Designing a minibinder against an SMI1/KNR4 family protein

The target was an SMI1/KNR4 family protein from Actinomycetes.

Target sequence: MSEFAELVGMSEAEVREVASDQSVSSMPSRYVEFLRLMGKAAGALLVGTDAFYPGILGLKRDGLELVTGSGLDGLVPSDVIVFAMHQGYQVYWMSSELSDDPPVYMYQEGDKGVSREWKSFTDFLRYELSKTV

Starting binder sequence: MSDEELLERRFQRHIKRVKKRGNAKAYFKVFLKDMEEDFSEEVLEEFKENHPELIEEMIELLRR

Co-folded model of the target and the binder:
């Protein structure tokens, strides 16, 4: 219960700013809900991961640089949302338009392709919540 | 890529992110836990011996 008291969300204008920064016309509704509810602070969720406003601005560039620098051009489509980076060596993305709750993919530097996937953004969040104490 | 090369790259990327964030302590603690999970104690000790400059750089950032 106290973890939910530490949630700080983004405004609609700030959500549009993220979409513009990601160069997408729309974003999955479950991700928009996440941003509106806790896009600035989410308690213990995603500690050590760059996923919160305003620090998520520029993440798509940073994430694509990691993938390109690893020699894996084309691993991450241009029309995705790069919504998180863990410690600069893991990049997380999902399709902007596939569904309201699309699969999540992760690349970890050193691997030769997609390192991990979750069936949906909400499954990814459940996984991350299970790691919090 | 060898474990030592991979660990060196991850440390450099961590430092780059810390410089952008400003508040390093909790972020660094998560990084250390990740490295202890992914690399053997032998690799971690060898890294500390071979890359004191990266360790010193991180210590300086934590003092800010």
């Amino acid at each position: 219960m106290s973890e939910f008291a530490e949630l700080v969300g983004m405004s609609e204008a700030e959500v549009r700013e993220v979409a513009s920064d990601q160069s997408v016309s729309s974003m999955p509704s479950r991700y928009v809900e996440f941003l509106r509810l806790m896009g600035k602070a989410a308690g213990a969720l995603l500690v050590g991961t760059d996923a919160f406003y305003p620090g998520i601005l520029g993440l798509k560039r940073d994430g694509l640089e990691l993938v390109t620098g690893s020699g894996l051009d084309g691993l991450v489509p241009s029309d995705v949302i790069v919504f998180a980076m863990h410690q600069g060596y893991q990049v997380y993305w999902m399709s902007s338009e596939l569904s309201d709750d699309p699969p999540v993919y992760m690349y970890q530097e050193g691997d030769k392709g997609v390192s991990r996937e979750w069936k949906s953004f909400t499954d990814f969040l459940r996984y991350e919540l299970s790691k919090t104490v | 890529m060898s474990d030592e090369e991979l660990l060196e790259r991850r440390f450099q990327r961590h430092i780059k992110r810390v410089k952008k964030r400003g508040n390093a302590k909790a972020y660094f603690k998560v990084f250390l836990k990740d490295m202890e999970e992914d690399f053997s104690e032998e690799v971690l000790e060898e890294f500390k011996e071979n890359h004191p400059e990266l360790i010193e750089e991180m210590i300086e950032l934590l003092r800010r």

All structures and binding outcomes here are predictions drawn from modeled interfaces, and none was measured.

The first design made R10F and R13S in helix 1 of the binder, and predicted affinity increased greatly. R10 had packed against target Y89, while F10 also reached target Q108 and E109, plausibly because a broad ring suited that surface. S13 gave up the arginine's packing on target L66 and G88, but kept Y89 and replaced a salt bridge to E109 with a hydrogen bond. Neither substitution could be credited alone, and both entered the parent sequence, the basis for further designs.

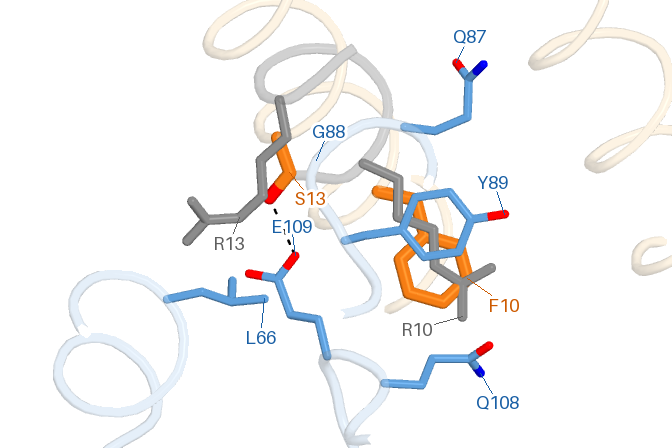
R10F and R13S near target Y89, Q108 and E109, with old side chains gray, new ones orange and target residues blue. Dashes in these pictures mark polar contacts in a single prediction; the text goes by what most predictions agree on, which may be fewer bonds.

Next came R21Y in the binder's loop with Y27F, F31E and M35F in helix 2, a set strongly disfavored by the calculation. No reliable pose emerged. Binder R21 had formed a salt bridge with target D62, which tyrosine could not replace, and F31 had rested on target Q87 and Y89, where a charged glutamate was probably a poor substitute. The parent sequence was kept.

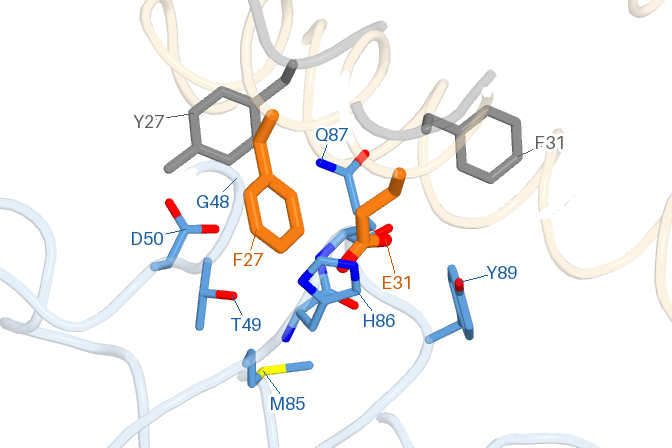
Y27F and F31E overlaid on the parent's pose, near target D50, Q87 and Y89.

With L6Q, F10L and K20M in helix 1 and F31Q in helix 2, predicted affinity was much lower. The binder could not be placed with confidence. It had lost both rings that packed on target Y89, along with the lysine that paired with target D62 and E65, and any of these losses could have mattered.

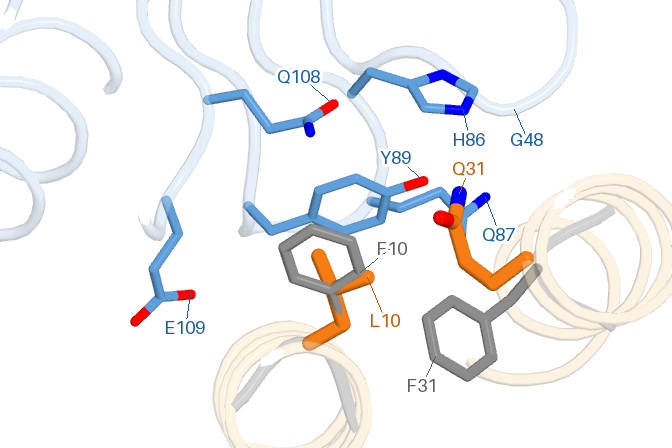
F10L and F31Q superimposed on the parent's pose, near target Q87, Y89 and Q108.

The combination of L6A, F10Y, S13E and Y27W was computed to be highly unfavorable. The pose was uncertain, but S13E may have put a negative charge beside target E109, formerly the serine's hydrogen-bond partner. Tryptophan also lacked the hydroxyl with which binder Y27 could bond to target D50.

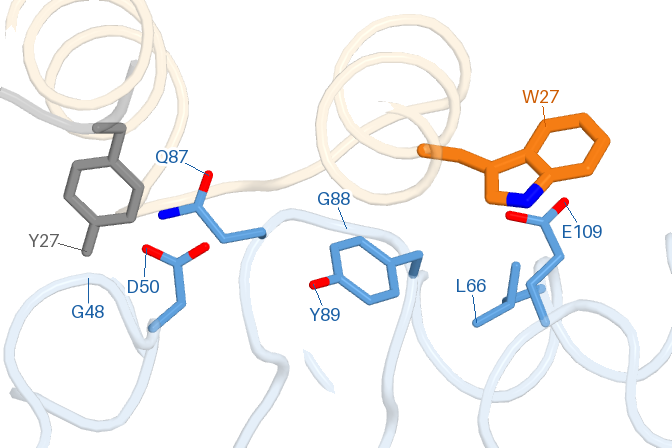
Y27W laid onto the parent's pose, with target G48, D50 and Q87.

Pairing F10L with M35A was expected to hurt considerably. Both original side chains, one on each binder helix, had packed on target Y89. Shrinking them together probably left that tyrosine poorly covered, though no dependable pose was available to show it.

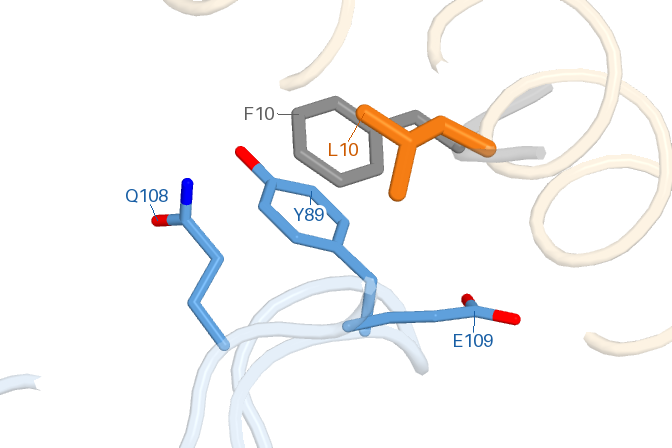
F10L beside target Y89, Q108 and E109.

When F10M was combined with V30I in helix 2, predicted affinity decreased. Binder M10 still touched target Y89 and Q108 but no longer E109, while I30 extended from target G48 to V47 and Q87. The added packing apparently did not make up for losing the ring, although binder R17 and R21 also changed partners.

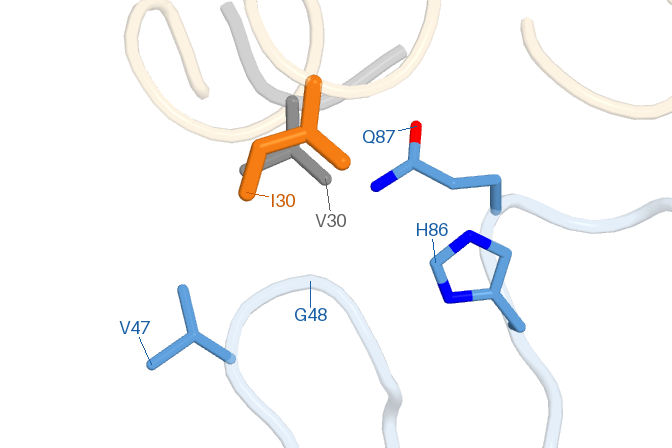
V30I among target V47, G48 and Q87.

The next design introduced V18A in helix 1 and A26E, Y27F and D38M in helix 2, and was favored by the calculation. Binder positions 18 and 26 made no lasting target contact before or after. F27 lost the tyrosine's hydrogen bond to target D50 but packed on G48 and Q87, and M38 reached target Y89, which the aspartate had not. Binder R17 gained a salt bridge to target D62, while R21 moved from D62 to D50. Extra nonpolar cover for target Y89 was a plausible but unisolated cause. All four substitutions joined the parent sequence.

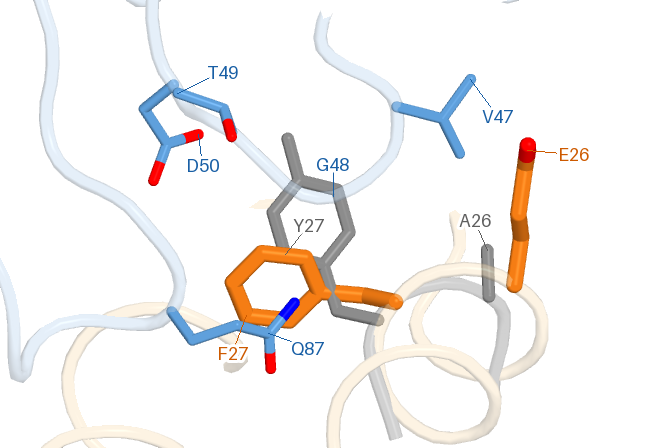
Y27F and A26E near target G48, D50 and Q87.

Predicted affinity fell sharply with F10T, H14A, E26W and V30H. Binder T10 retained only target Y89, and A14 merely grazed target Q87, to which the histidine had hydrogen-bonded. W26 gained packing on target G48 and H30 kept the valine's partners, but this seemingly could not offset the weakened contacts of helix 1.

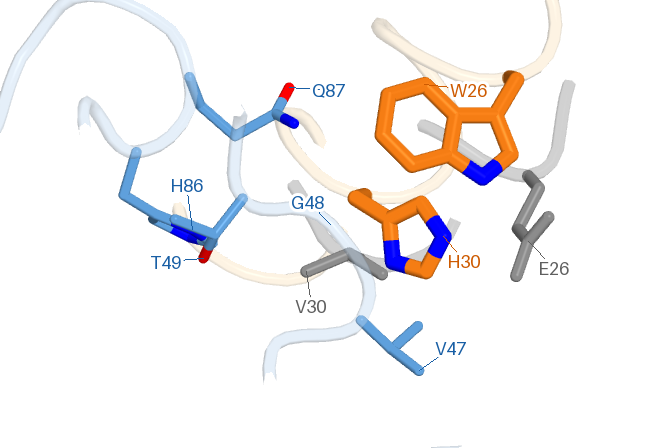
V30H and E26W near target V47, G48 and Q87.

A design carrying S13N, H14L, R17L and D34S was strongly disfavored by the calculation. It yielded no trustworthy pose. The leucines could reproduce neither the side-chain hydrogen bond from binder H14 to target Q87 nor the salt bridges from R17 to target D50 and D62. Serine was perhaps too short to bond with target H86 and Y89 as binder D34 had.

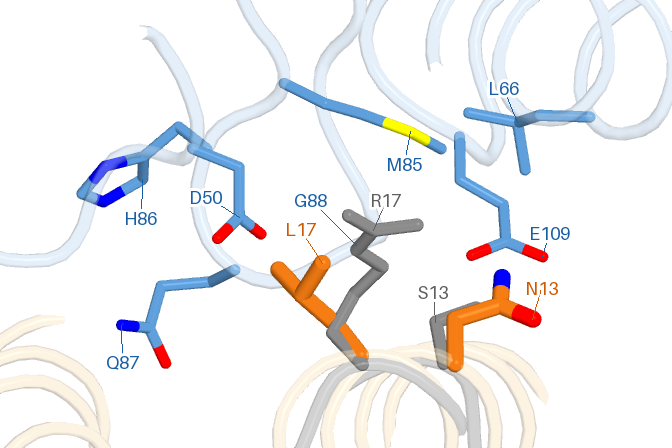
R17L and S13N overlaid on the parent's pose, near target D50, G88 and E109.

F10Y, K20E, R21D and V30A together were computed to be very unfavorable. Binder K20 and R21 had paired with target D62 and D50, respectively, so reversing their charges likely turned attraction into repulsion. With the placement unresolved, the effects of the added hydroxyl at position 10 and the smaller side chain at 30 remained unknown.

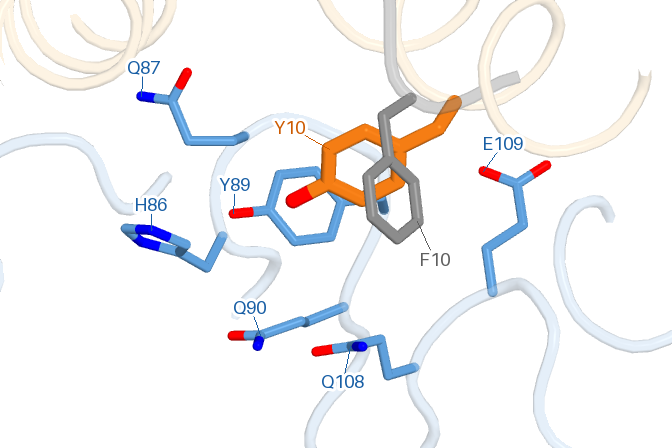
F10Y set onto the parent's pose, beside target Y89, Q108 and E109.

For R17K with F31M, predicted affinity was far lower. Binder K17 still packed on target G88 but lost the salt bridges to D50 and D62, and M31 left target Y89 and only brushed Q87. The pose shifted, and binder F10 lost target Q108 and E109. Lysine preserved the charge, but may have lacked the reach and broad bonding group that let arginine span both acids.

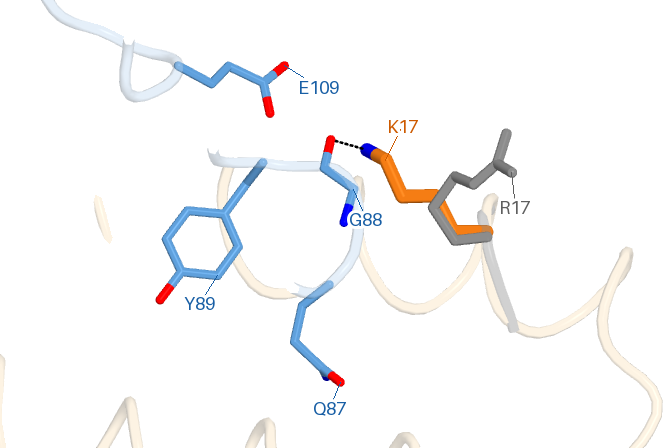
R17K near target Q87, G88 and Y89, with the old binder laid onto the new pose.

K16Q in helix 1, together with V30I, lowered predicted affinity steeply. No convincing pose was found. Glutamine removed the charge behind binder K16's salt bridge to target E65, while isoleucine added bulk where valine had fitted against target V47, G48 and Q87.

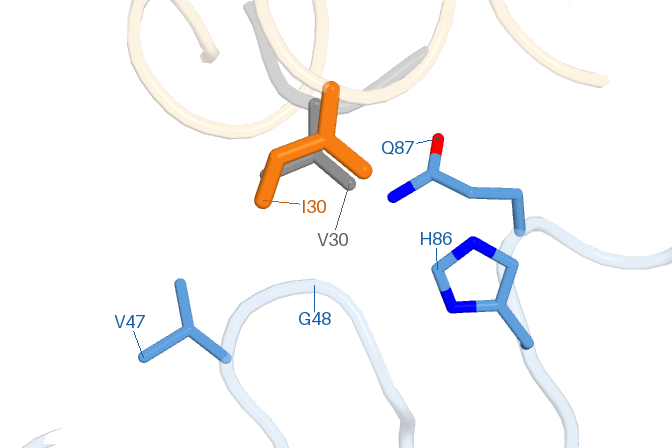
V30I next to target V47, G48 and Q87.

The substitutions R9A, F27S, V30H and F31Q were expected to hurt a great deal. The model could not settle on a placement. Binder R9 had packed on target E109, and the three helix 2 residues had all packed around target Q87, so making them polar probably dismantled a shared nonpolar face.

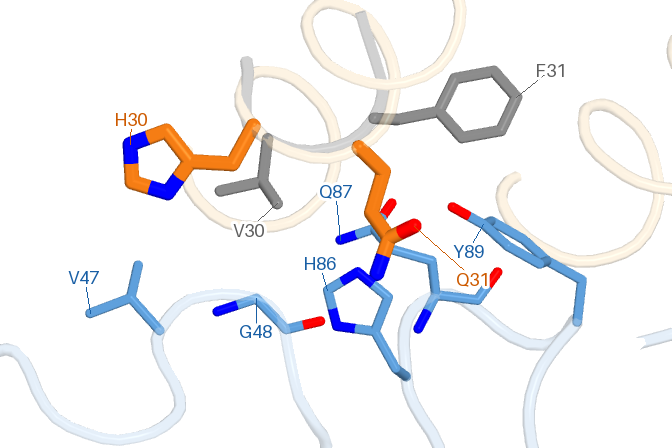
V30H and F31Q superimposed on the parent's pose, near target V47, Q87 and Y89.

Predicted affinity dropped markedly for L6M, F10L, K16E and F27D. Binder M6 packed on target E109, which leucine had only skimmed, but L10 held only target Y89. E16 lost the salt bridge to target E65, as expected of like charges, and D27 hydrogen-bonded to target Q87 without the ring's packing. These losses presumably outweighed the gain.

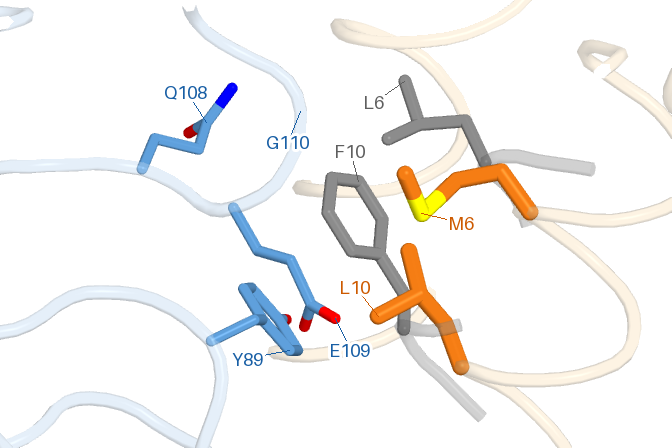
F10L and L6M near target Y89, Q108, E109 and G110.

Combining K25L and V30I in helix 2 left predicted affinity about the same, and the parent sequence was retained. Binder position 25 had no stable target contact either way, and I30 touched target V47, G48 and Q87 just as valine had. Isoleucine thus appeared tolerated, which pointed to F10M and K16Q as the likelier liabilities in the earlier designs containing V30I.

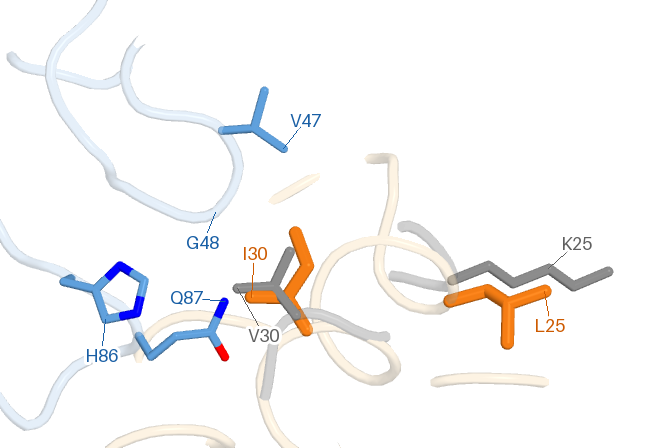
V30I and K25L, shown with target V47, G48 and Q87.

The calculation heavily disfavored S13Q, H14L, R21H and E26W, and gave no credible pose. Glutamine may have crowded the site where binder S13 sat against target G88 and Y89. Leucine again removed a side-chain hydrogen bond to target Q87, and the mostly neutral histidine was unlikely to keep the salt bridge to target D50.

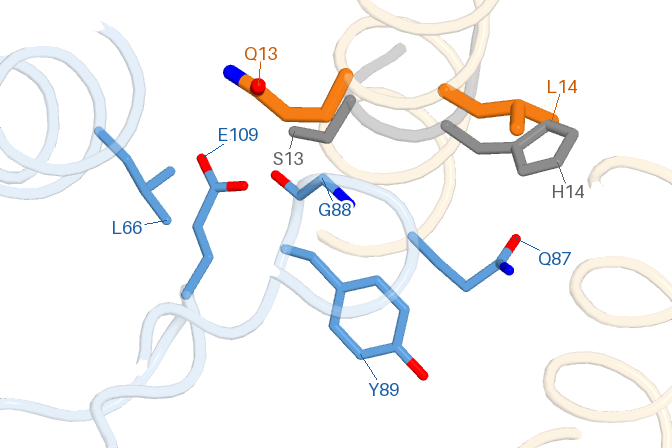
S13Q and H14L laid onto the parent's pose, near target Q87, G88, Y89 and E109.

With R17W and R21H, predicted affinity was much lower. Binder W17 packed on target D50 and Q87, and H21 hydrogen-bonded to D50, but the arginines' salt bridges to D50 and D62 were gone. This suggested that the acidic patch needed positive charge more than mere contact.

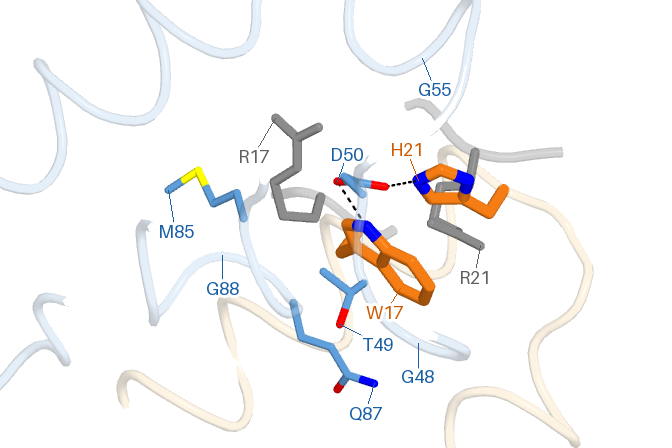
R17W and R21H near target D50, Q87 and G88.

A design with H14N, R17E, F27Y and M35Q was computed to be strongly unfavorable, and its pose was unreliable. Repulsion between binder E17 and target D50 and D62 was a likely cause. The residues at binder positions 14 and 35, which had contacted target Q87 and Y89, changed too, so the return of tyrosine at 27 could not be judged separately.

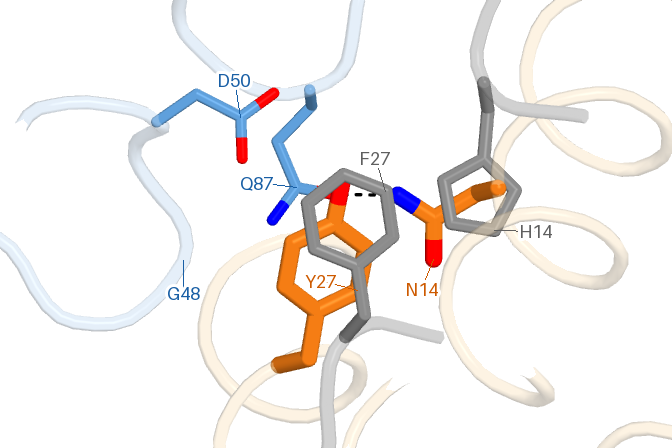
F27Y and H14N overlaid on the parent's pose, near target G48, D50 and Q87.

The best design overall carried R10F, R13S, V18A, A26E, Y27F and D38M. Its modeled interface was confident, and its predicted affinity was far higher than that of the starting binder.

Final binder sequence: MSDEELLERFFQSHIKRAKKRGNAKEFFKVFLKDMEEMFSEEVLEEFKENHPELIEEMIELLRR

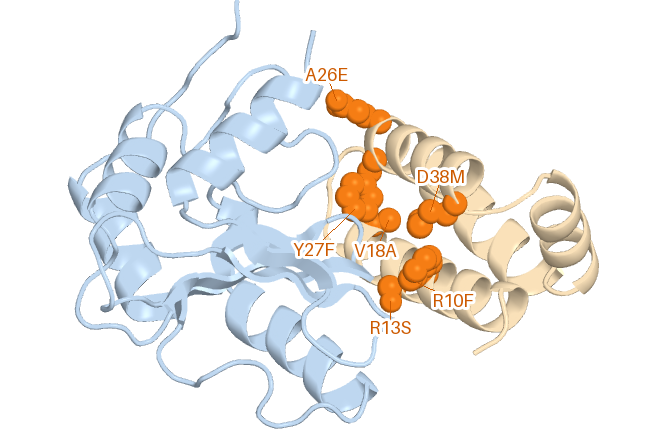
The whole final complex, with the target pale blue, the binder pale orange and side chains that differ from the start as orange spheres.

The predictions favored a binder that surrounded target Y89 with nonpolar side chains, namely phenylalanine at binder positions 10 and 31 and methionine at 35 and 38. They also favored a ring at 27 and valine or isoleucine at 30, against target G48 and Q87. Polar contacts came from a small serine at 13 for target E109, histidine at 14 for target Q87, and aspartate at 34 for target H86 and Y89. Target D50, D62 and E65 were best met by positive charge from binder K16, R17, K20 and R21, with arginine preferred over lysine at 17.

The changes to avoid were neutralizing or reversing those charges, replacing the phenylalanines with smaller or polar residues, and enlarging S13. Because every design changed several positions at once, each of these preferences remained an inference from groups of substitutions.